The target was a DNA polymerase helix-hairpin-helix motif domain-containing protein from Mycoplasma sp., possibly a single domain of it.

Target sequence: MSRGFKFRNIDIYRSLEKTFILHEDNESLIIPLMAIDGLGEQVAKNIVVEREKGSFISEKDFIDRTKINKTQLGKLKALDILNFN

Starting nanobody, numbered sequentially along the chain like the target: QVQLQESGGGLVQPGGSLRLSCAASGLTSSIKIMGWFRQAPGKEREFVAMIILRNGVADYADSVKGRFTISRDNGKNTVYLQMDSLKPEDTAVYYCAALTLRFGRRSVSLHRSSWGQGTQVTVSS

Predicted complex (target, then binder):
Amino acid sequence: MSRGFKFRNIDIYRSLEKTFILHEDNESLIIPLMAIDGLGEQVAKNIVVEREKGSFISEKDFIDRTKINKTQLGKLKALDILNFN
Amino acid sequence: QVQLQESGGGLVQPGGSLRLSCAASGLTSSIKIMGWFRQAPGKEREFVAMIILRNGVADYADSVKGRFTISRDNGKNTVYLQMDSLKPEDTAVYYCAALTLRFGRRSVSLHRSSWGQGTQVTVSS
């Protein structure tokens, strides 16, 4: 008997603000952005909306488009989930 | 190091209701998310509901939306699953799960899941 249903790391390009996503493997869930303590609903929504307009190309671009504050940005950096093209 | 105790399972007629409880004990300070999965005989385990303990944000499988409600005790590591309008398809062993997440300078790769022993829910006439 497997209890191996898995949780995948928060992903800036895949995670939704509040909702778990069933991964393509049908055996894992991607953790939502709002599981990050201190990340507010509006910033989480901005991330989701803005990533659909195109990848984040720099830290400044990310800040400008998401309106994330310095404390929140630090949390994302500590999680090593920010990717800039 | 986290023990989960489910309760509230049983036999109920179609259209009936049950309320499941899950209490976490042990090293509970790192638990961030709790929820429910279920497994029917001969079927794969499936997600039912999850709740983020700090903020109460909840999510549900499509098959139970509008019929099931997950809730939490304020400030405690106990969650409930209110199951209304039960159907024979809801017959399964229901498992509580707890997810510990560690945020900081490292990724969530340090997260863990803990599972209870399960409680049987049977919906039949």

All structures and effects on binding described here were computed, and none has been tested by experiment.

The first variant changed the binder's Ile33 to Leu in CDR1 and Met50 to Lys in CDR2. Both old residues lay against target Phe20, and Met50 also met target Phe7. The prediction put this variant far behind the starting nanobody, which remained the working design. No reliable binding arrangement emerged. A charged lysine beside aromatic rings may have been costly, though the leucine could also have contributed.

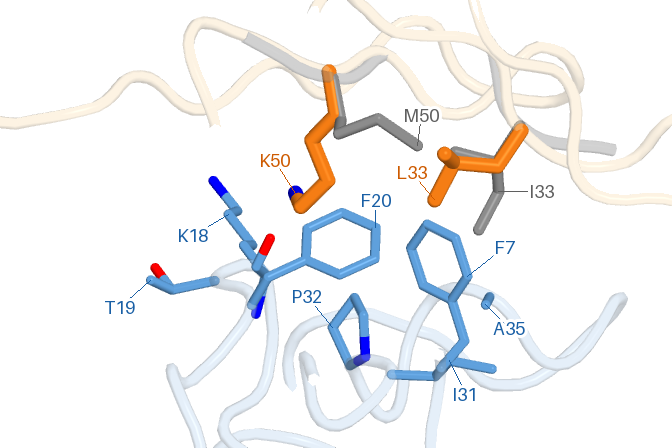
Ile33 to Leu and Met50 to Lys are overlaid on the earlier pose near target Phe7 and Phe20, with old side chains gray, new ones orange and target residues blue. The close-ups each come from a single predicted structure, whose polar contacts are dashed; some don't hold up in repeat predictions, and the text doesn't count them.

Val108 to Ile altered a CDR3 residue that only grazed target Asn9 and Leu79. The variant was expected to bind about as tightly as the working design and was not kept. Isoleucine merely brushed target Asn9, so its extra carbon apparently found little to cover.

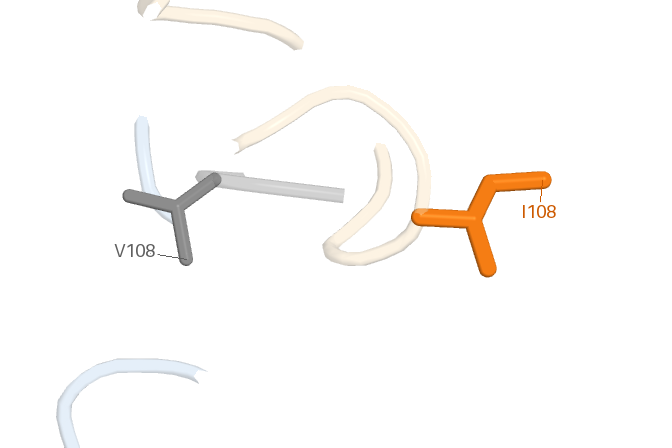
Val108 to Ile is shown with the old binder overlaid on the new pose and no target residue near enough to draw.

In CDR2, Arg54 to His replaced a residue resting against target Asp37. The binder was now predicted to engage the target more readily, and this became the working design. Histidine touched target Ala35 as well as Asp37, while binder Asn55 gained a hydrogen bond to the backbone of target Met34, and binder His111 gained one to target Asn9. A compact polar ring probably fitted this helix end better than a long arginine, even with an acid nearby.

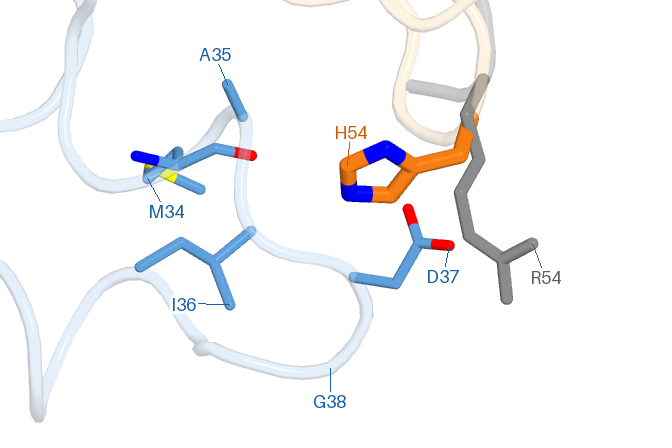
Arg54 to His is shown beside target Met34 through Gly38.

Val57 to Pro in CDR2 came with Gly104 to Glu in CDR3. The valine had leaned on target Lys18, and the glycine had skimmed target Ala78. Predicted affinity was compromised, and both changes were dropped. Proline reached target Met34 as well as Lys18, but the recently gained hydrogen bonds from binder Asn55 and His111 disappeared. Adding proline and removing glycine both restrict the backbone, so either could have shifted a loop.

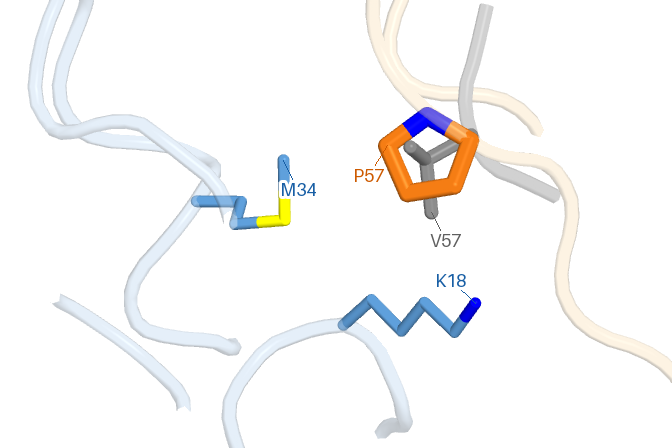
Val57 to Pro is shown with target Lys18 and Met34.

The next variant combined Lys32 to Glu in CDR1 with Val57 to Trp. Lys32 had formed a salt bridge with target Asp37 at the start but now had no consistent partner, while Val57 still met target Lys18. The pair reduced modeled affinity and was discarded. Tryptophan found no partner beyond target Lys18, glutamate hovered near target Ala35 and Asp37, and binder His54 lost target Ala35. Repulsion between the acids was a plausible cause, as was the bulk of tryptophan.

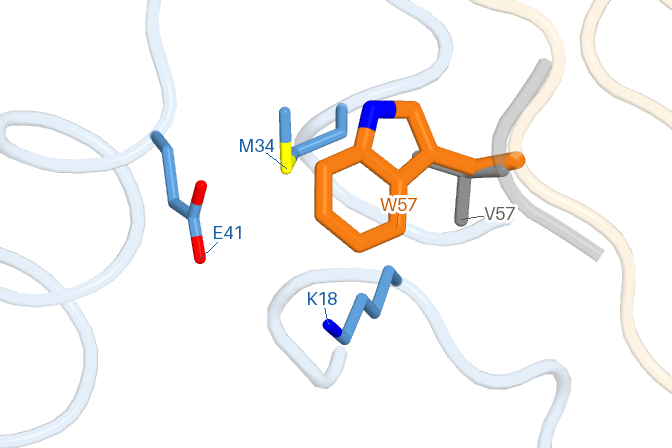
Val57 to Trp is shown with target Lys18, Met34 and Glu41.

Asp59 to Lys in CDR2 was paired with Arg106 to Asn in CDR3. Asp59 had contacted target Thr19 and Phe20 and hydrogen-bonded to the Phe20 backbone, whereas Arg106 lay at the fringe of target Ala78. These changes appeared to impair predicted binding severely and were not retained. The complex could not be modeled with confidence. Suspicion fell mainly on position 59, where lysine removed a hydrogen-bond acceptor and brought positive charge near target Lys18, but that change was never tested alone.

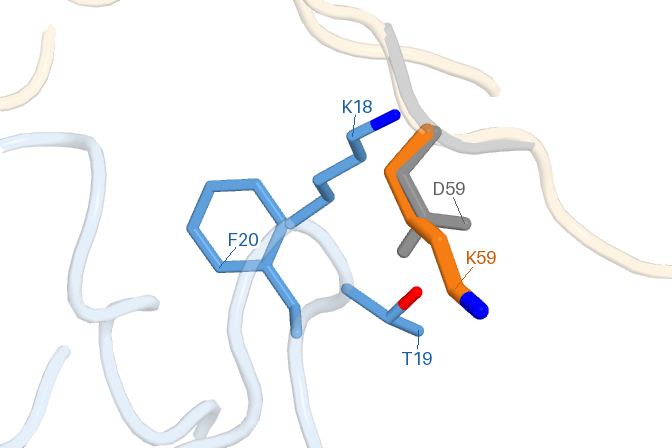
Asp59 to Lys is overlaid on the earlier pose beside target Lys18, Thr19 and Phe20.

Within CDR3, Phe103 to Asn and Arg105 to His replaced a ring lying on target Leu79 and a side chain just reaching target Ala78. The variant came out level in the prediction, so the working design stood. Neither new residue held a lasting contact, and binder His111 lost its hydrogen bond to target Asn9. The phenylalanine contact had apparently been worth little.

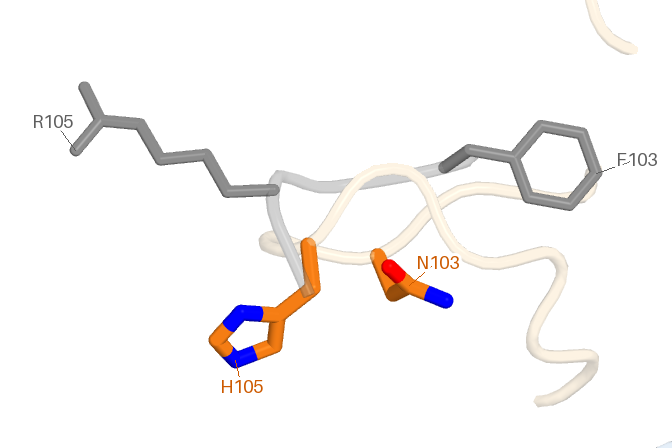
Phe103 to Asn and Arg105 to His are shown with the old binder overlaid on the new pose and no target residue in drawing range.

Leu99 to Trp changed a CDR3 residue seated against target Phe7 and Ile31. Much weaker binding was expected, and leucine stayed. The modeling yielded no trustworthy placement on the target. Both residues are hydrophobic, so size was the likely problem: the indole ring probably held the surfaces apart.

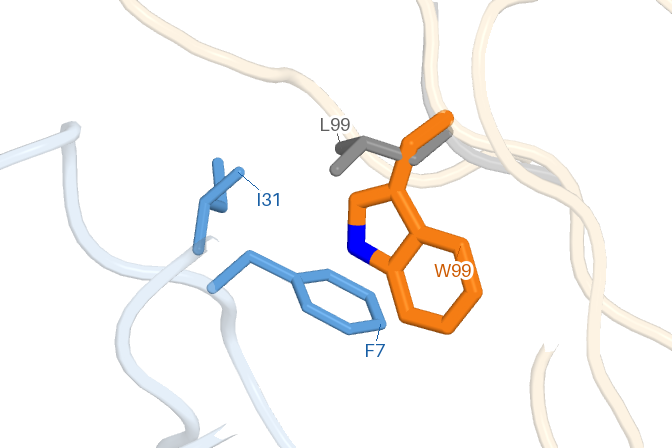
Leu99 to Trp is overlaid on the earlier pose beside target Phe7 and Ile31.

Phe103 to Tyr and His111 to Pro were then made together in CDR3. Phe103 had touched target Leu79, while His111 had lain against target Phe7 and hydrogen-bonded to its backbone and to target Asn9. The binder was now modeled as binding more readily, and both changes entered the working design. Tyrosine spread over target Lys75, Ala78 and Leu79, and proline nestled against target Phe7, Arg8, Asn9 and Ile31. Broader surface contact, perhaps with a stiffer loop, seemed to outweigh the lost hydrogen bonds, although neither change could be credited separately.

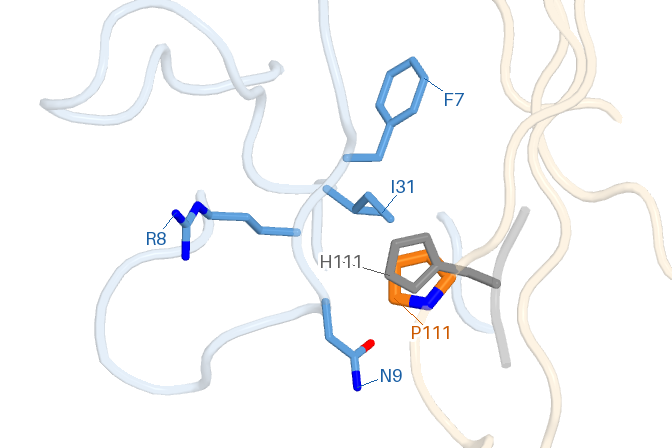
His111 to Pro is shown with target Phe7, Arg8, Asn9 and Ile31.

Val108 to Pro revisited a position that by then had no regular contact with the target. Predicted affinity was essentially unaltered, and valine was retained. Proline likewise stayed clear of the target, suggesting that this part of CDR3 tolerated different shapes because it lay outside the interface.

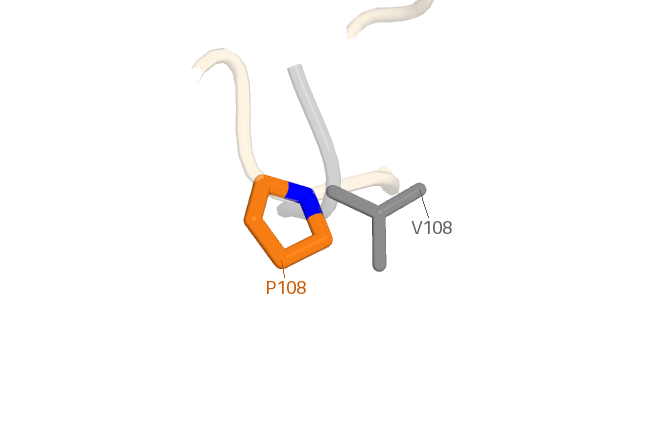
Val108 to Pro is shown with no target residue close enough to draw.

Leu99 to Val again changed the residue facing target Phe7 and Ile31. It boosted computed affinity and was carried forward. Valine itself kept only target Phe7, but binder Ile33 reached target Ile31, and the framework residues Arg45 and Trp115 met target Phe5, with Arg45 leaving target Arg3 and Gly4. A smaller side chain probably let its neighbors settle closer, consistent with the tryptophan result.

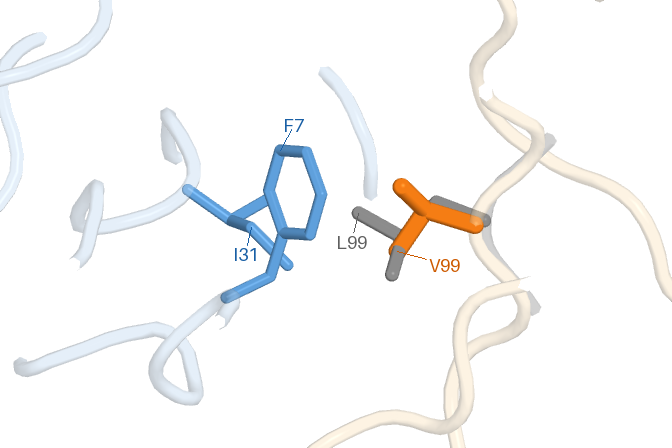
Leu99 to Val is shown with target Phe7 and Ile31.

Arg106 to Leu and Leu110 to Glu followed in CDR3. The arginine had no stable partner, and the leucine only brushed target Phe7. The pair appeared to have no real effect on predicted binding and was left behind. Leu106 remained free, and Glu110 skimmed the same target ring. Such peripheral positions seemed indifferent even to changes in charge.

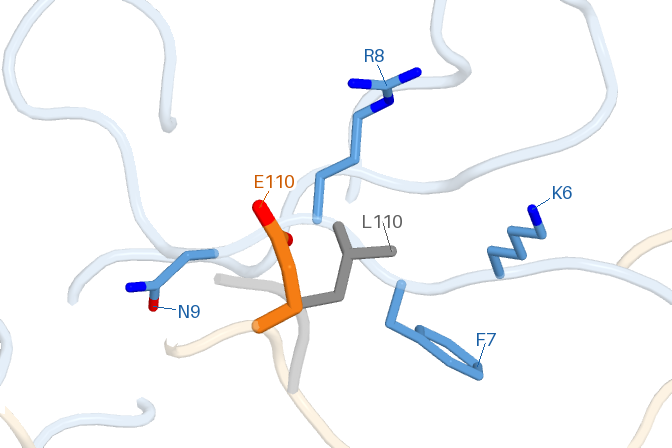
Leu110 to Glu is shown near target Lys6, Phe7, Arg8 and Asn9.

Val99 to Tyr was combined with Leu101 to Tyr, also in CDR3. Val99 had touched target Phe7, and Leu101 had sat among target Ile10, Ile31, Ala35 and Leu79. The variant fell far behind the working design in the prediction and was set aside. Tyr99 reached target Phe7 and Ile31, while Tyr101 hydrogen-bonded to the backbone of target Ala35 but lost both target isoleucines. Binder Pro111 also left target Phe7, and binder Gly104 lost a backbone hydrogen bond with target Ala78. The rings probably crowded this hydrophobic patch, showing how a new hydrogen bond can accompany a poorer fit.

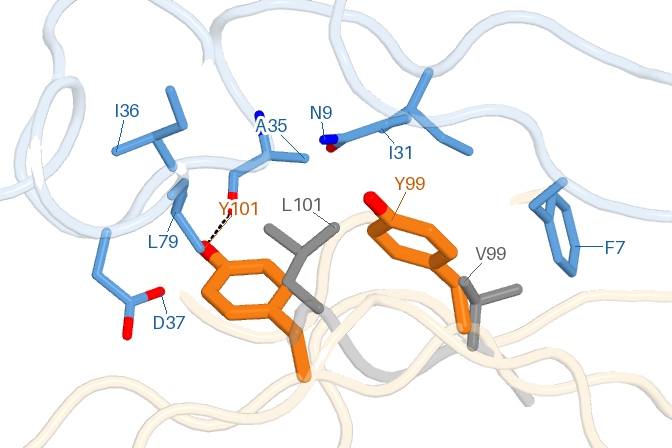
Val99 to Tyr and Leu101 to Tyr are shown among target Phe7, Ile31, Ala35 and Leu79.

Asn55 to Leu in CDR2 was tried with Leu110 to Ile. Asn55 had hydrogen-bonded to the backbone of target Met34, and Leu110 had grazed target Phe7. Weaker binding was expected, so neither change was adopted. Leu55 touched target Met34 but could not supply the hydrogen bond, and Ile110 made no lasting contact. Given the earlier tolerance at position 110, the missing polar group was the likelier cause.

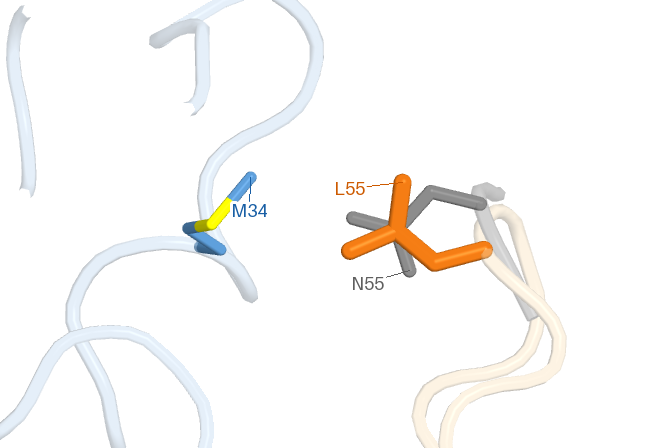
Asn55 to Leu is shown beside target Met34.

Ile33 to Asn replaced the CDR1 residue lying against target Phe20, Ile31 and Ala35. The binder was now predicted to engage the target far less readily, and isoleucine stayed. No dependable complex was obtained. Asparagine is similar in size but polar, and burying its amide among nonpolar groups was probably expensive.

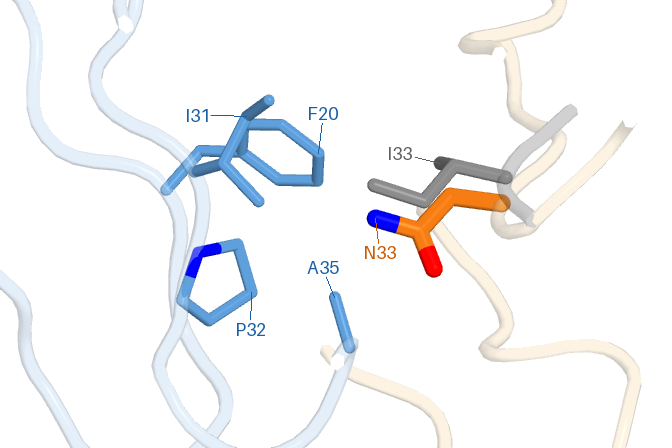
Ile33 to Asn is overlaid on the earlier pose near target Phe20, Ile31, Pro32 and Ala35.

Met50 to Ser came with Leu110 to Gly. Methionine had contacted target Phe7 and Phe20, while leucine had lain at the edge of target Phe7. Predicted affinity improved, and both changes joined the working design. Serine only skimmed target Lys18 and Phe20, and glycine had no steady partner. Elsewhere, binder Lys32 gained target Ala35, binder Ile33 traded target Ile31 for Pro32, and a few other contacts came and went. These shifts did not clearly explain the gain, though less bulk or a more flexible CDR3 may have helped.

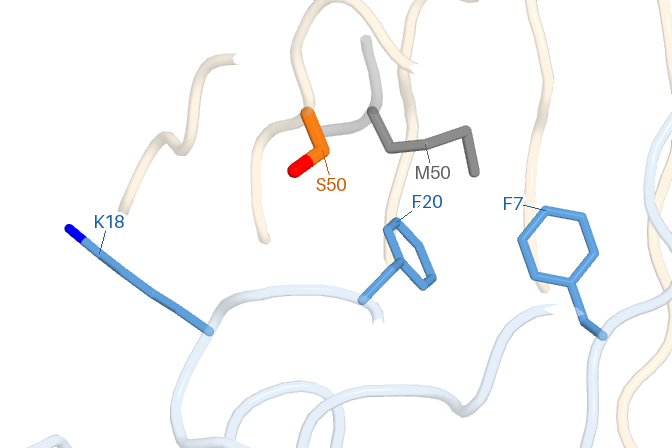
Met50 to Ser is shown with target Phe7, Lys18 and Phe20.

Lys32 to Ile was paired with Asn55 to Val. Lys32 now touched target Ala35 and formed a salt bridge with target Asp37, whereas Asn55 was only marginally in contact with target Met34. The changes compromised modeled affinity and were not kept. Isoleucine retained target Ala35 alone, valine found no partner, and binder His54 lost its hydrogen bond to the backbone of target Ile36. Weakening the polar network around this target loop was the probable cost.

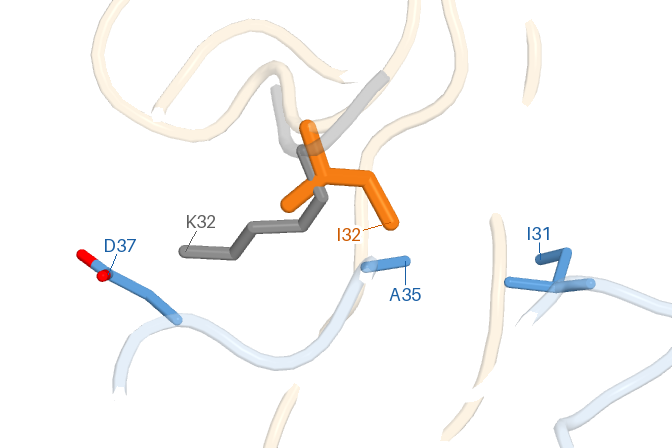
Lys32 to Ile is shown with target Ile31, Ala35 and Asp37.

His54 to Pro replaced a residue that hydrogen-bonded to the backbones of target Met34 and Ile36 and rested against target Asp37 and Gly38. It appeared to impair computed binding, so histidine remained. Proline held no consistent contact, presumably because it is short and cannot donate a hydrogen bond.

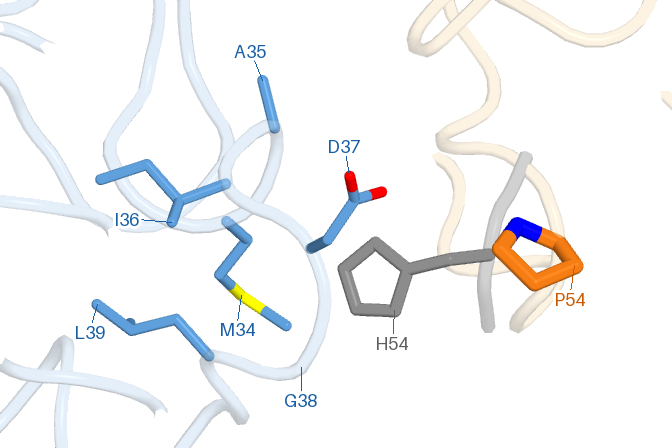
His54 to Pro is shown beside target Met34 through Leu39.

Ser109 to His changed a CDR3 residue with no regular target partner. The variant came out level with the working design in the prediction and was not adopted. Histidine also stayed out of contact, again suggesting that this stretch contributed little directly.

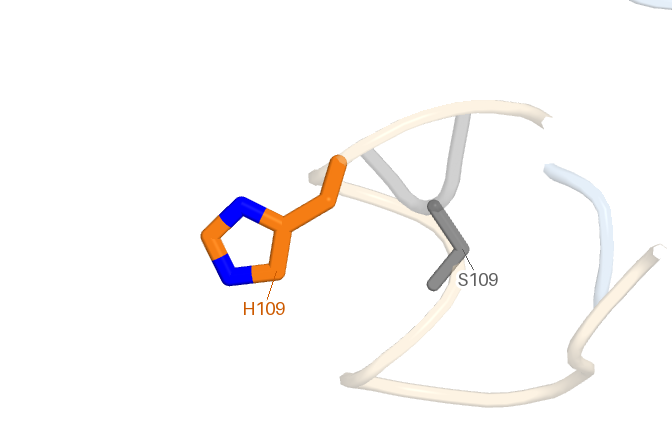
Ser109 to His is shown with no target residue near enough to draw.

The best design overall therefore carried Met50 to Ser, Arg54 to His, Leu99 to Val, Phe103 to Tyr, Leu110 to Gly and His111 to Pro. It was predicted to bind far better than the starting nanobody, and its interface was modeled with confidence.

Final sequence: QVQLQESGGGLVQPGGSLRLSCAASGLTSSIKIMGWFRQAPGKEREFVASIILHNGVADYADSVKGRFTISRDNGKNTVYLQMDSLKPEDTAVYYCAAVTLRYGRRSVSGPRSSWGQGTQVTVSS

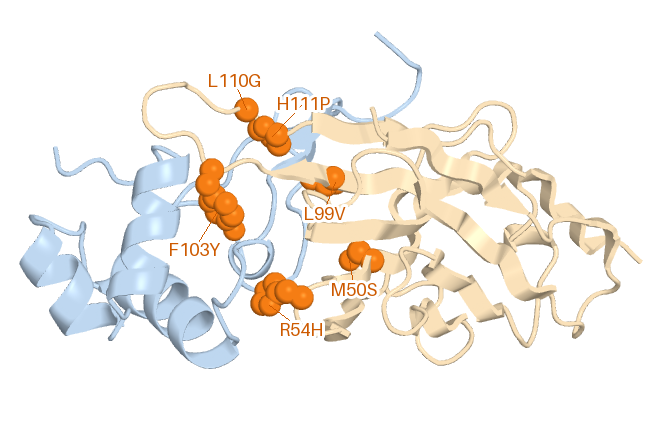
The whole final complex is shown with the target pale blue, the binder pale orange and the side chains that differ from the start as orange spheres.

Taken together, the predictions favored modest hydrophobic side chains against the target's nonpolar surface. Binder Ile33 covered target Phe20, Pro32 and Ala35, with Leu101 also meeting Ala35, while binder Val99 and Pro111 met target Phe7 and Ile31. The framework residues Phe37 and Trp115, never varied, covered target Phe5 and Phe7. A small serine at binder position 50 was favored in combination with Gly110.

Around that core, the predictions favored specific polar partners. Binder Lys32 paired with target Asp37, binder His54 bonded to the backbone of target Met34 and Ile36, and binder Asp59 bonded to target Thr19. Binder Tyr103 hydrogen-bonded to target Asp37 while lying along the target helix bearing Lys75, Ala78 and Leu79, and binder Gly104 bonded to the Ala78 backbone. Binder positions 105, 106, 108 and 109 seemed to matter little.

The predictions most clearly disfavored a large ring at binder position 99, asparagine at 33 and proline at 54. Paired changes also argued, less firmly, against reversing the charge at 32 or 59, placing lysine at 50 or tyrosine at 101, making 32 or 55 nonpolar, and replacing Val57 or Gly104.